# Side-chain replacements in a minibinder against Bacteroides SecB

## The starting design and its pose

The starting design is a 71-residue minibinder with three helices and a short strand, modelled against the protein export chaperone SecB from Bacteroides. All structures and binding outcomes here are computed, and none has been checked by experiment.

Target sequence: MERKAIVSKFRLKNYVIDKSIFDYNGEEVSSERNIGFDVKGLIKKDNLFELTLITKIVDENKALKIFVQVVATYEFSSDITQKTLSDMFYKNAPAIIFPYVRAYVSSLTVLSGIDAVNIPTMNLTSIAEDLKENTKKEE

Starting binder sequence: SEEEIYGGVINGEGLTYKIKDAPETPEDIAVMNEVDQIAARLAQGASEEDVKKLQARIDELQARAEELQAQ

The binder's strand pairs with a target strand through backbone hydrogen bonds from Tyr17 and Ile19 to target Ile35 and Arg33. In helix 1, binder Tyr6 rests on target Val58 and Phe67, while binder Ile10 lies against target Asp38, Lys40, Thr52 and Ile54. Helix 2 covers target Ile96 and Pro99, and its Asp36 forms a salt bridge with target Arg102. Helix 3 runs from target Thr81 and Thr84 to the target loop containing Thr121, Met122 and Asn123.

## Helices 1 and 2 and the loops

Assuming the binder acquires A43L, the complex is predicted to be far less stable. Binder Ala43, in helix 2, makes a backbone hydrogen bond with target Leu12 and fits against both Leu12 and Ile96. With leucine, the binder cannot be placed reliably on the target, so no new contacts can be described. The site is hydrophobic, but probably lacks room for a branched side chain where the backbones approach so closely. The starting design remains the current lead.

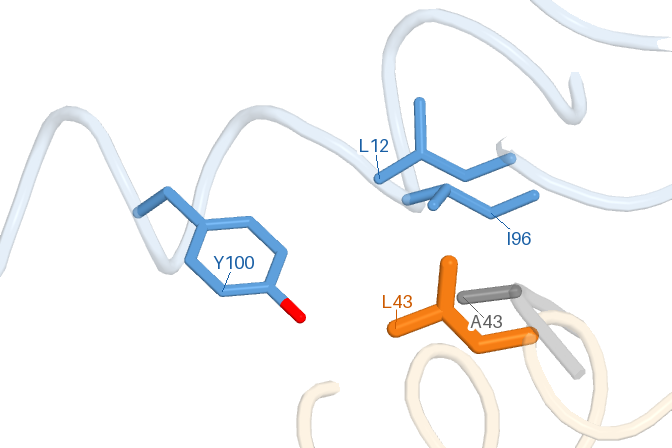
A43L is shown with the old side chain in gray, the new one in orange, and target Leu12, Ile96 and Tyr100 in blue. Each close-up shows one of several predicted models, with close polar atoms joined by dashes; the text follows the consensus of the predictions, so the two can differ.

Bearing the E2D replacement, the binder is predicted to bind more strongly. Glu2, in helix 1, has no consistent partner, whereas the shorter Asp2 lies against target Lys65 and forms a salt bridge with it, despite the nearby negative charge of target Asp23. Binder Val9 gains contacts with target Asn34, Ile35 and Ile57, while binder Leu15 loses those with target Ser126, Ile127 and Asp130. The benefit may therefore involve a repositioning of helix 1. E2D is carried forward.

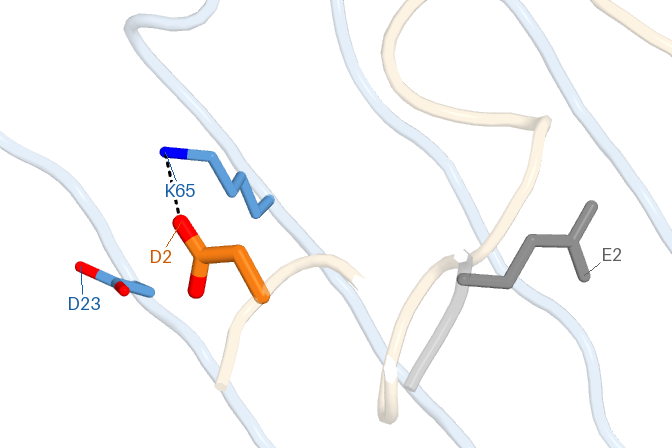
E2D is shown beside target Asp23 and Lys65, with the old binder laid onto the new pose.

When D21N is put into the binder, predicted affinity rises. Asp21, in the loop after the strand, forms a salt bridge with target Arg33. Asn21 holds Arg33 by a hydrogen bond instead, bonds to the backbone of target Ala116 and Asn118, and rests against Asn118. Unlike a carboxylate, an amide can donate hydrogen bonds, which probably lets it link the target's strand and loop. D21N joins E2D in the current lead.

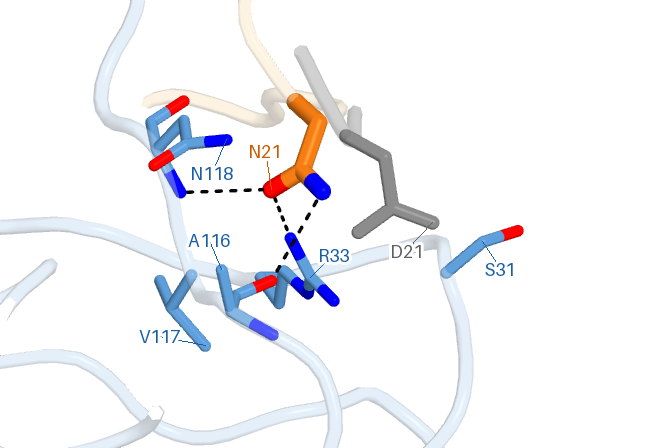
D21N is shown with target Ser31, Arg33, Ala116, Val117 and Asn118.

With G45V, the complex is expected to be much less stable. Binder Gly45, in the loop between helices 2 and 3, only grazes target Phe10 and Arg11. Val45 makes backbone hydrogen bonds with target Lys9 and Phe10, but helix 1 changes its footing: binder Ile5 loses target Phe67, binder Tyr6 loses target Val58, and binder Ile10 returns to partners it had at the start. Glycine may permit a turn that valine distorts, with effects across the interface. Gly45 is retained.

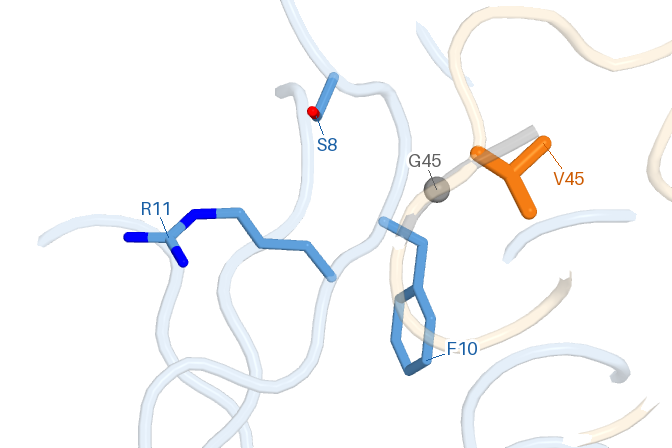
G45V is shown with target Ser8, Phe10 and Arg11.

## The strand and the loop contacts

Carrying K20R, the binder is predicted to bind with about the same strength. Lys20, just past the binder's strand, lies against target Glu32 and forms a salt bridge with it, and Arg20 does likewise. Either long, positive side chain appears to suit this acidic partner. The current lead keeps lysine.

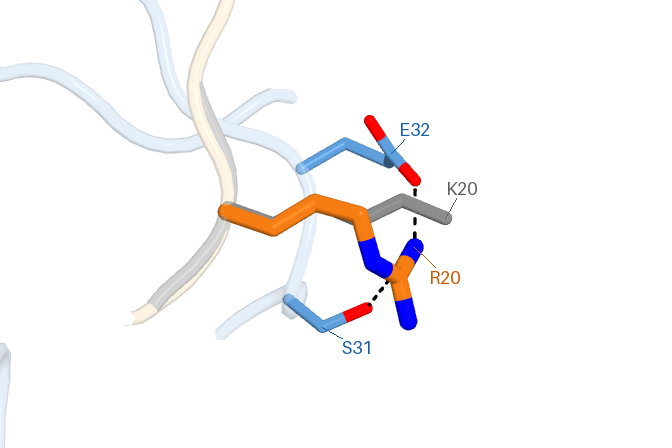
K20R is shown with target Ser31 and Glu32.

When N21A is introduced, computed affinity falls. Alanine gives up the hydrogen bonds that binder Asn21 makes to target Arg33, Ala116 and Asn118, and instead touches target Ser31 and forms a backbone hydrogen bond with it. Binder Ile5 also loses contact with target Ile21 and Phe67. Together with D21N, this suggests that the amide itself is useful and that removing the original negative charge is not enough. Asn21 stays.

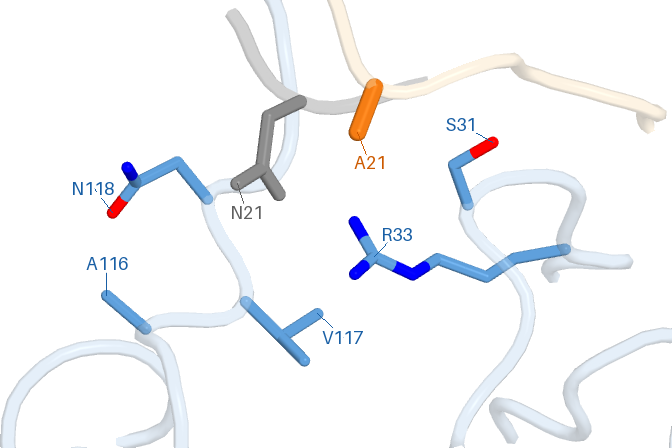
N21A is shown with target Ser31, Arg33, Ala116, Val117 and Asn118.

If the binder acquires K18H, the modelled complex is far less stable. Lys18, on the binder's strand, forms a hydrogen bond with target Asn34 and a salt bridge with target Glu60. His18 touches target Glu32 and Glu60 and hydrogen-bonds to the latter, but keeps neither original interaction. Farther away, binder Asp2 loses its salt bridge to target Lys65. Histidine is shorter and mostly uncharged at neutral pH, so it is probably a poor substitute opposite Glu60. The variant is set aside.

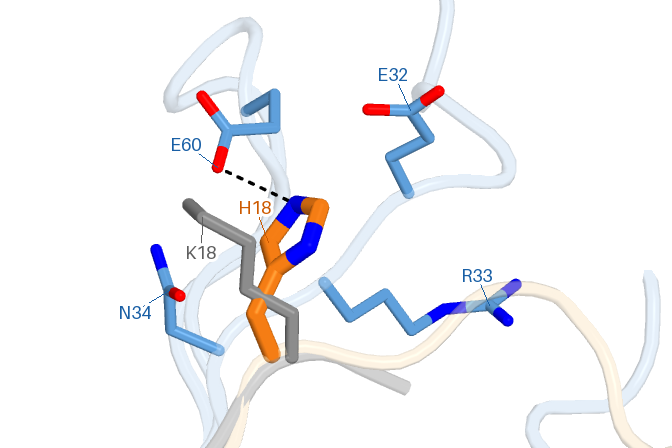
K18H is shown with target Glu32, Arg33, Asn34 and Glu60.

Bearing A46K, the binder shows essentially unchanged predicted binding. Binder Ala46, next to Gly45 in the loop, makes only glancing contact with target Ser8, Lys9 and Phe10, and Lys46 likewise just brushes target Lys9 and Phe10. The flexible side chain finds no partner and may simply extend into solvent. Alanine is kept.

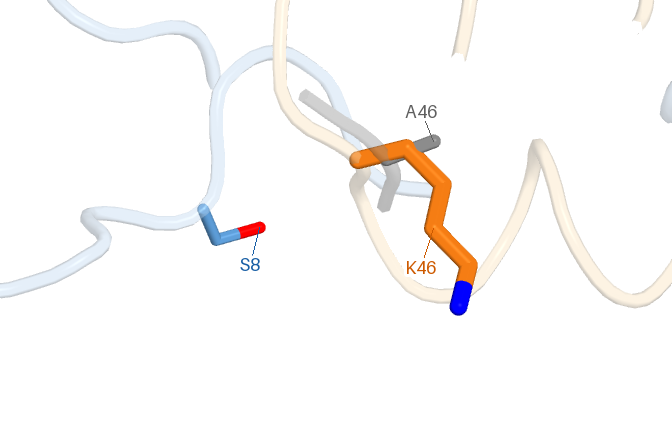
A46K is shown with target Ser8.

When I19V is put into the binder, predicted affinity holds. Val19 preserves the strand's backbone pairing with target Arg33 and still sits against target Ile35 and Pro120. It loses the packing that isoleucine makes with target Arg33 and Met122, and binder Tyr17 no longer packs against target Ile35. The smaller β-branched side chain apparently covers enough of this hydrophobic patch. The current lead retains Ile19.

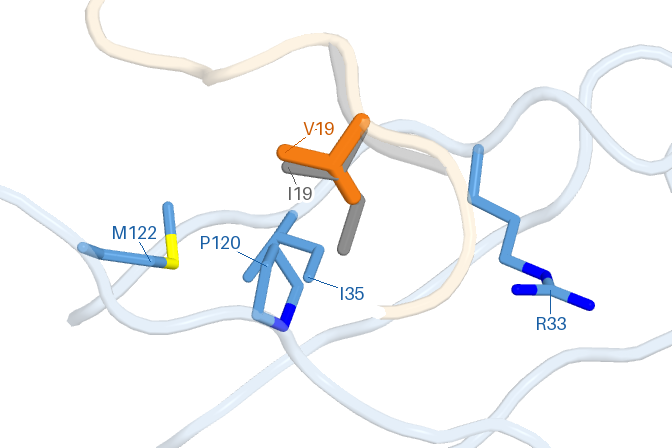
I19V is shown with target Arg33, Ile35, Pro120 and Met122.

## Helix 3, the strand and the N-terminus

Assuming the binder takes on A65S, the complex is expected to be about as stable as before. Ala65, late in helix 3, rests on target Thr121, and Ser65 keeps that contact without adding a hydrogen bond. Binder Leu42 loses its contact with target Asn92 at no evident cost. Either small residue seems to fit, and the replacement is not carried forward.

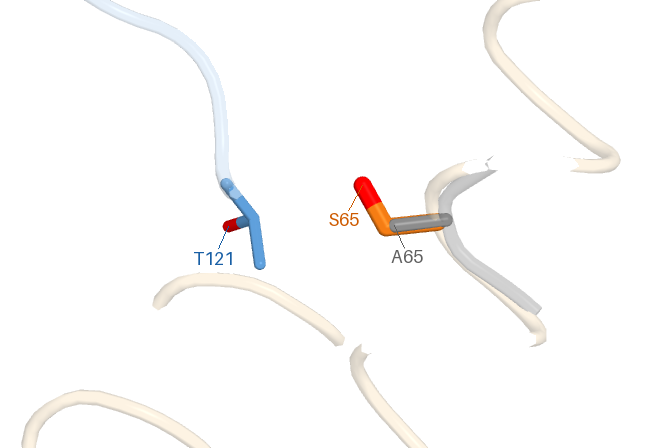
A65S is shown with target Thr121.

With the I58R replacement, the binder is predicted to bind more strongly. Ile58, in the middle of helix 3, scarcely reaches target Ala95. Arg58 packs against Ala95 and forms a hydrogen bond with target Asn92. Its length and polar tip probably let it span a gap that isoleucine leaves open. The gain comes even though binder Asp59 loses a salt bridge with target Lys91 and binder Gln62 loses contact with target Asn123. The current lead now carries E2D, D21N and I58R.

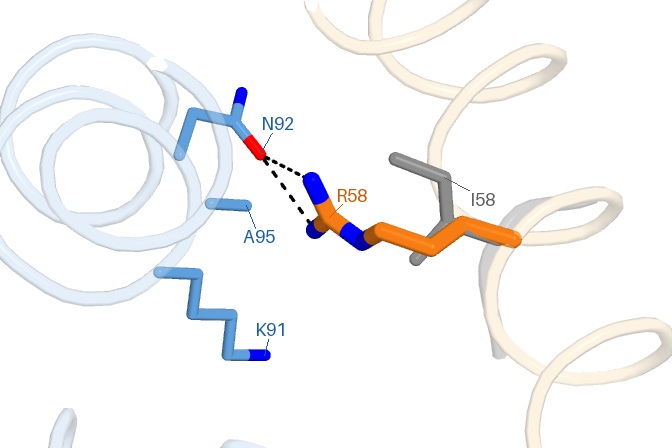
I58R is shown with target Lys91, Asn92 and Ala95.

When K18T is introduced, predicted affinity falls sharply. Thr18 keeps the hydrogen bond from the binder's strand to target Asn34 but has no salt bridge with target Glu60. Helix 1 contacts change again, with binder Ile5 leaving target Phe67 and binder Tyr6 leaving target Lys56. Threonine generally suits strands, so the likelier cause is the loss it shares with histidine: a positive charge that can reach Glu60. Lys18 stays.

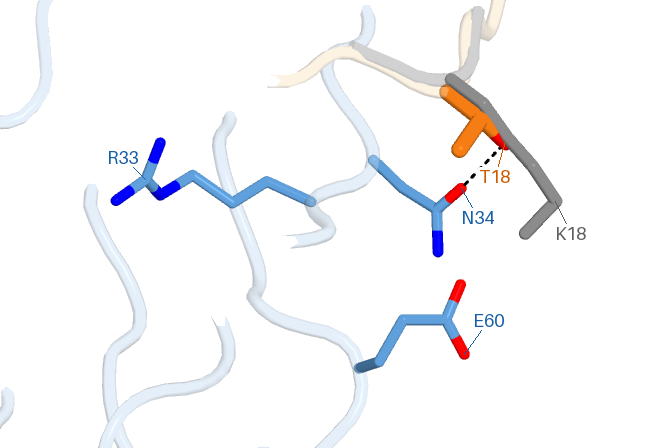
K18T is shown with target Arg33, Asn34 and Glu60.

If the binder acquires D2T, the computed stability of the complex is about the same. Binder Thr2 still lies against target Lys65, while both the salt bridge to that residue and the like-charge approach to target Asp23 disappear. The lost attraction and the relieved repulsion may roughly cancel. The current lead keeps Asp2.

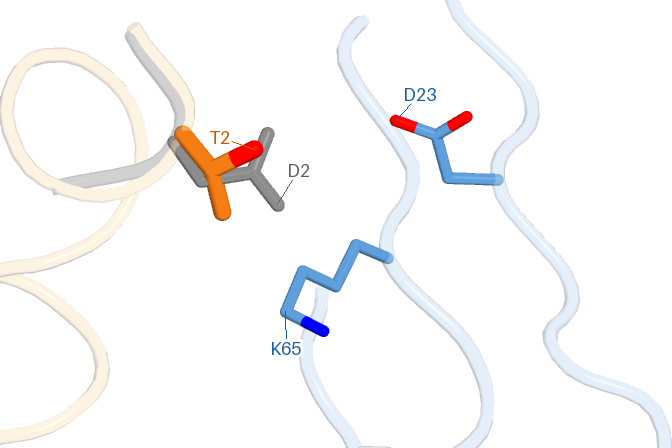
D2T is shown with target Asp23 and Lys65.

Bearing D2V, the binder is also predicted to bind with little change in strength. Valine has no polar group in its side chain, yet it rests on target Lys65 as aspartate and threonine do. The salt bridge thus appears dispensable, and the earlier gain over glutamate may come from having a compact side chain that settles against Lys65. Asp2 is again retained.

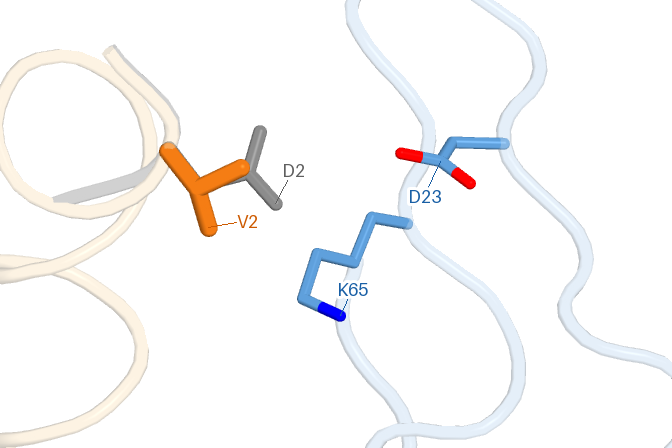
D2V is shown with target Asp23 and Lys65.

## Around target Thr84, Met122 and Lys9

When E48Q is put into the binder, modelled affinity holds. Glu48, early in helix 3, touches target Ile80, Thr81 and Thr84 and hydrogen-bonds to the backbone of Thr81. Gln48 keeps only the contact with Thr84. Neither the charge nor that hydrogen bond seems to contribute much at this end of the interface. The current lead is unchanged.

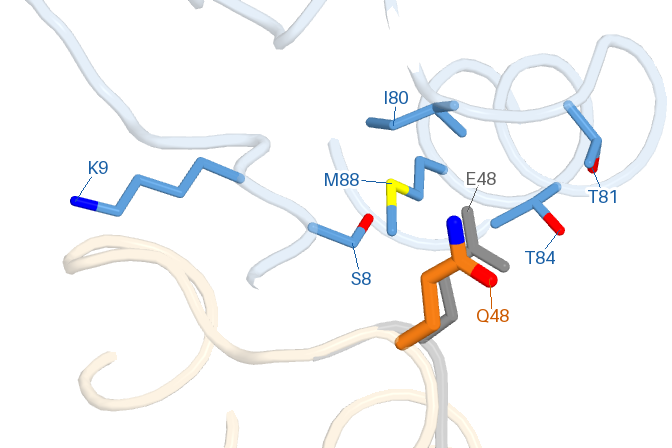
E48Q is shown with target Ser8, Lys9, Ile80, Thr81, Thr84 and Met88.

Assuming the binder acquires I19V, this time alongside Arg58, the complex is predicted to be about as stable as the current lead. Valine again keeps the backbone pairing with target Arg33 and the packing against target Ile35 and Pro120, but no longer reaches target Met122. Binder Lys18 also loses its hydrogen bond to target Asn34, which fits the idea that its salt bridge matters more. Ile19 stays.

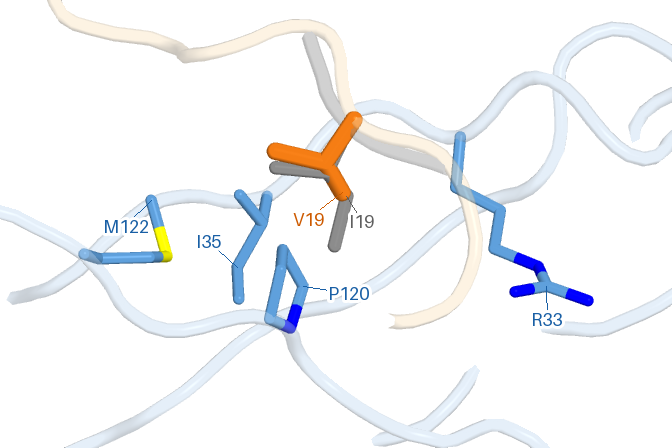
I19V is shown among target Arg33, Ile35, Pro120 and Met122.

Carrying Q62E, the binder is expected to bind about as strongly as before. Gln62, in helix 3, hydrogen-bonds to the backbone of target Met122. Glu62 loses that bond and instead lies against target Met122 and Asn123. The new packing may offset the loss, or the bond may be worth little to begin with. Glutamine is kept.

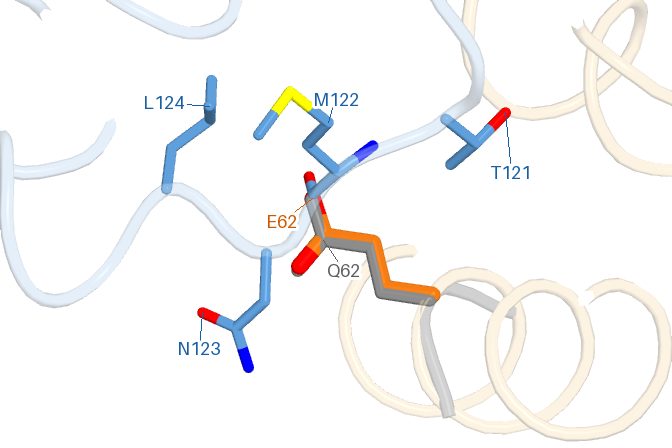
Q62E is shown with target Thr121, Met122, Asn123 and Leu124.

When Y17D is introduced, predicted affinity stays about level. Tyr17, on the binder's strand, covers target Ile35, Phe37 and Met122. Asp17 packs only against Met122 but preserves the backbone hydrogen bonding with Ile35. Exchanging an aromatic ring for a charge on a hydrophobic surface is usually costly, and the contacts do not fully explain the tolerance, although backbone pairing may be this position's main role. The current lead keeps Tyr17.

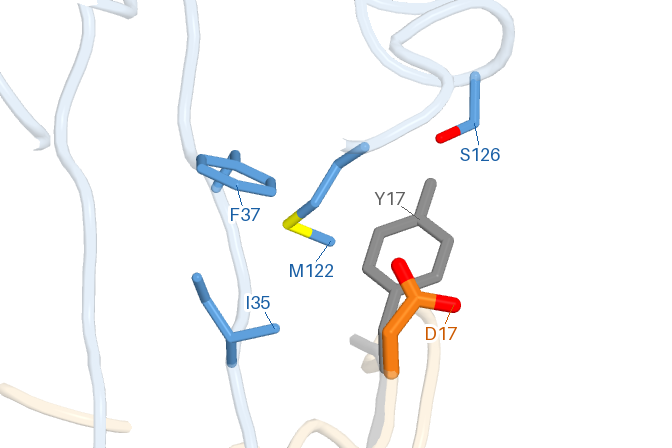
Y17D is shown with target Ile35, Phe37, Met122 and Ser126.

With A46Y, the complex is predicted to be less stable. Binder Ala46 skims target Lys9 and Phe10, and Tyr46 makes similarly faint contact with target Val7 and Lys9. In helix 2, however, binder Leu42 loses target Asn92 and binder Ala43 loses target Ile96. Because lysine is tolerated here, length alone is an unlikely cause, and the broad, rigid ring may instead disturb the seating of the adjacent helix. Ala46 is retained.

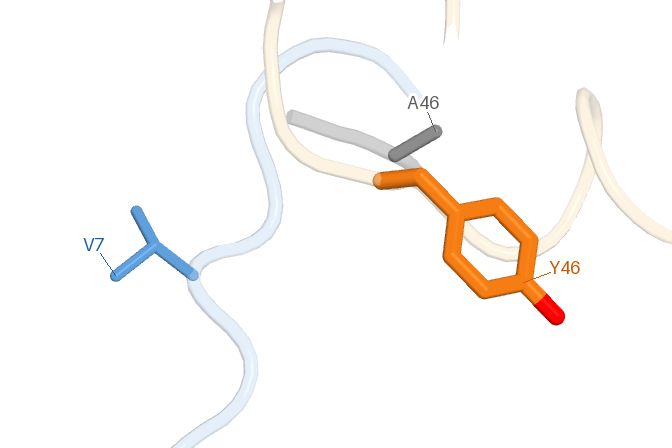
A46Y is shown with target Val7.

## The final design and its interface

The best design overall carries E2D, D21N and I58R. Its interface is modelled with confidence, and its predicted binding is far better than that of the starting design.

Final binder sequence: SDEEIYGGVINGEGLTYKIKNAPETPEDIAVMNEVDQIAARLAQGASEEDVKKLQARRDELQARAEELQAQ

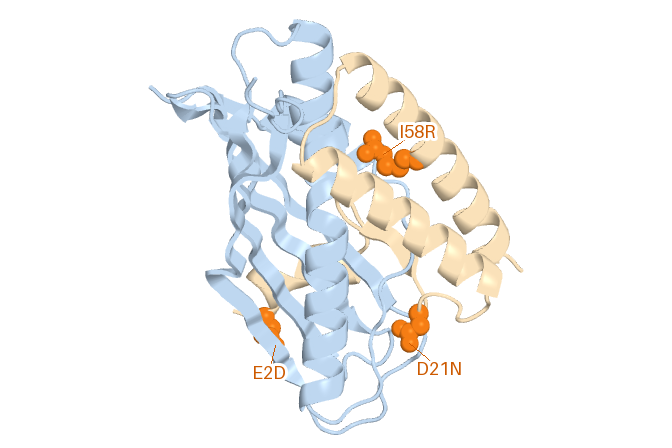
The whole final complex is shown with the target in pale blue, the binder in pale orange, and the side chains that differ from the start as orange spheres.

The predictions favor a binder whose strand pairs with target Arg33 and Ile35 and presents a long, positive side chain, Lys18, to target Glu60. At binder position 21 they favor an amide that links target Arg33 to the backbone of target Ala116 and Asn118. At binder position 58 they prefer arginine, which reaches target Asn92 and Ala95, and at position 2 a compact side chain against target Lys65, whether charged or not.

Around these positions, helix 2 lies across target Ile96, Pro99 and Arg102, and binder Ile5 and Tyr6 cover the hydrophobic surface near target Phe67. These helix 1 residues are not varied directly, but they lose contacts in several variants with weaker predicted binding. Binder positions 17, 19, 20, 48, 62 and 65 accept the replacements tried without clear gain or loss.

The predictions argue against removing the charge at binder position 18 or the amide at position 21. They also disfavor crowding the end of helix 2 and the following loop, where the target is best served by a small Ala43, a flexible Gly45 and no bulky ring at position 46.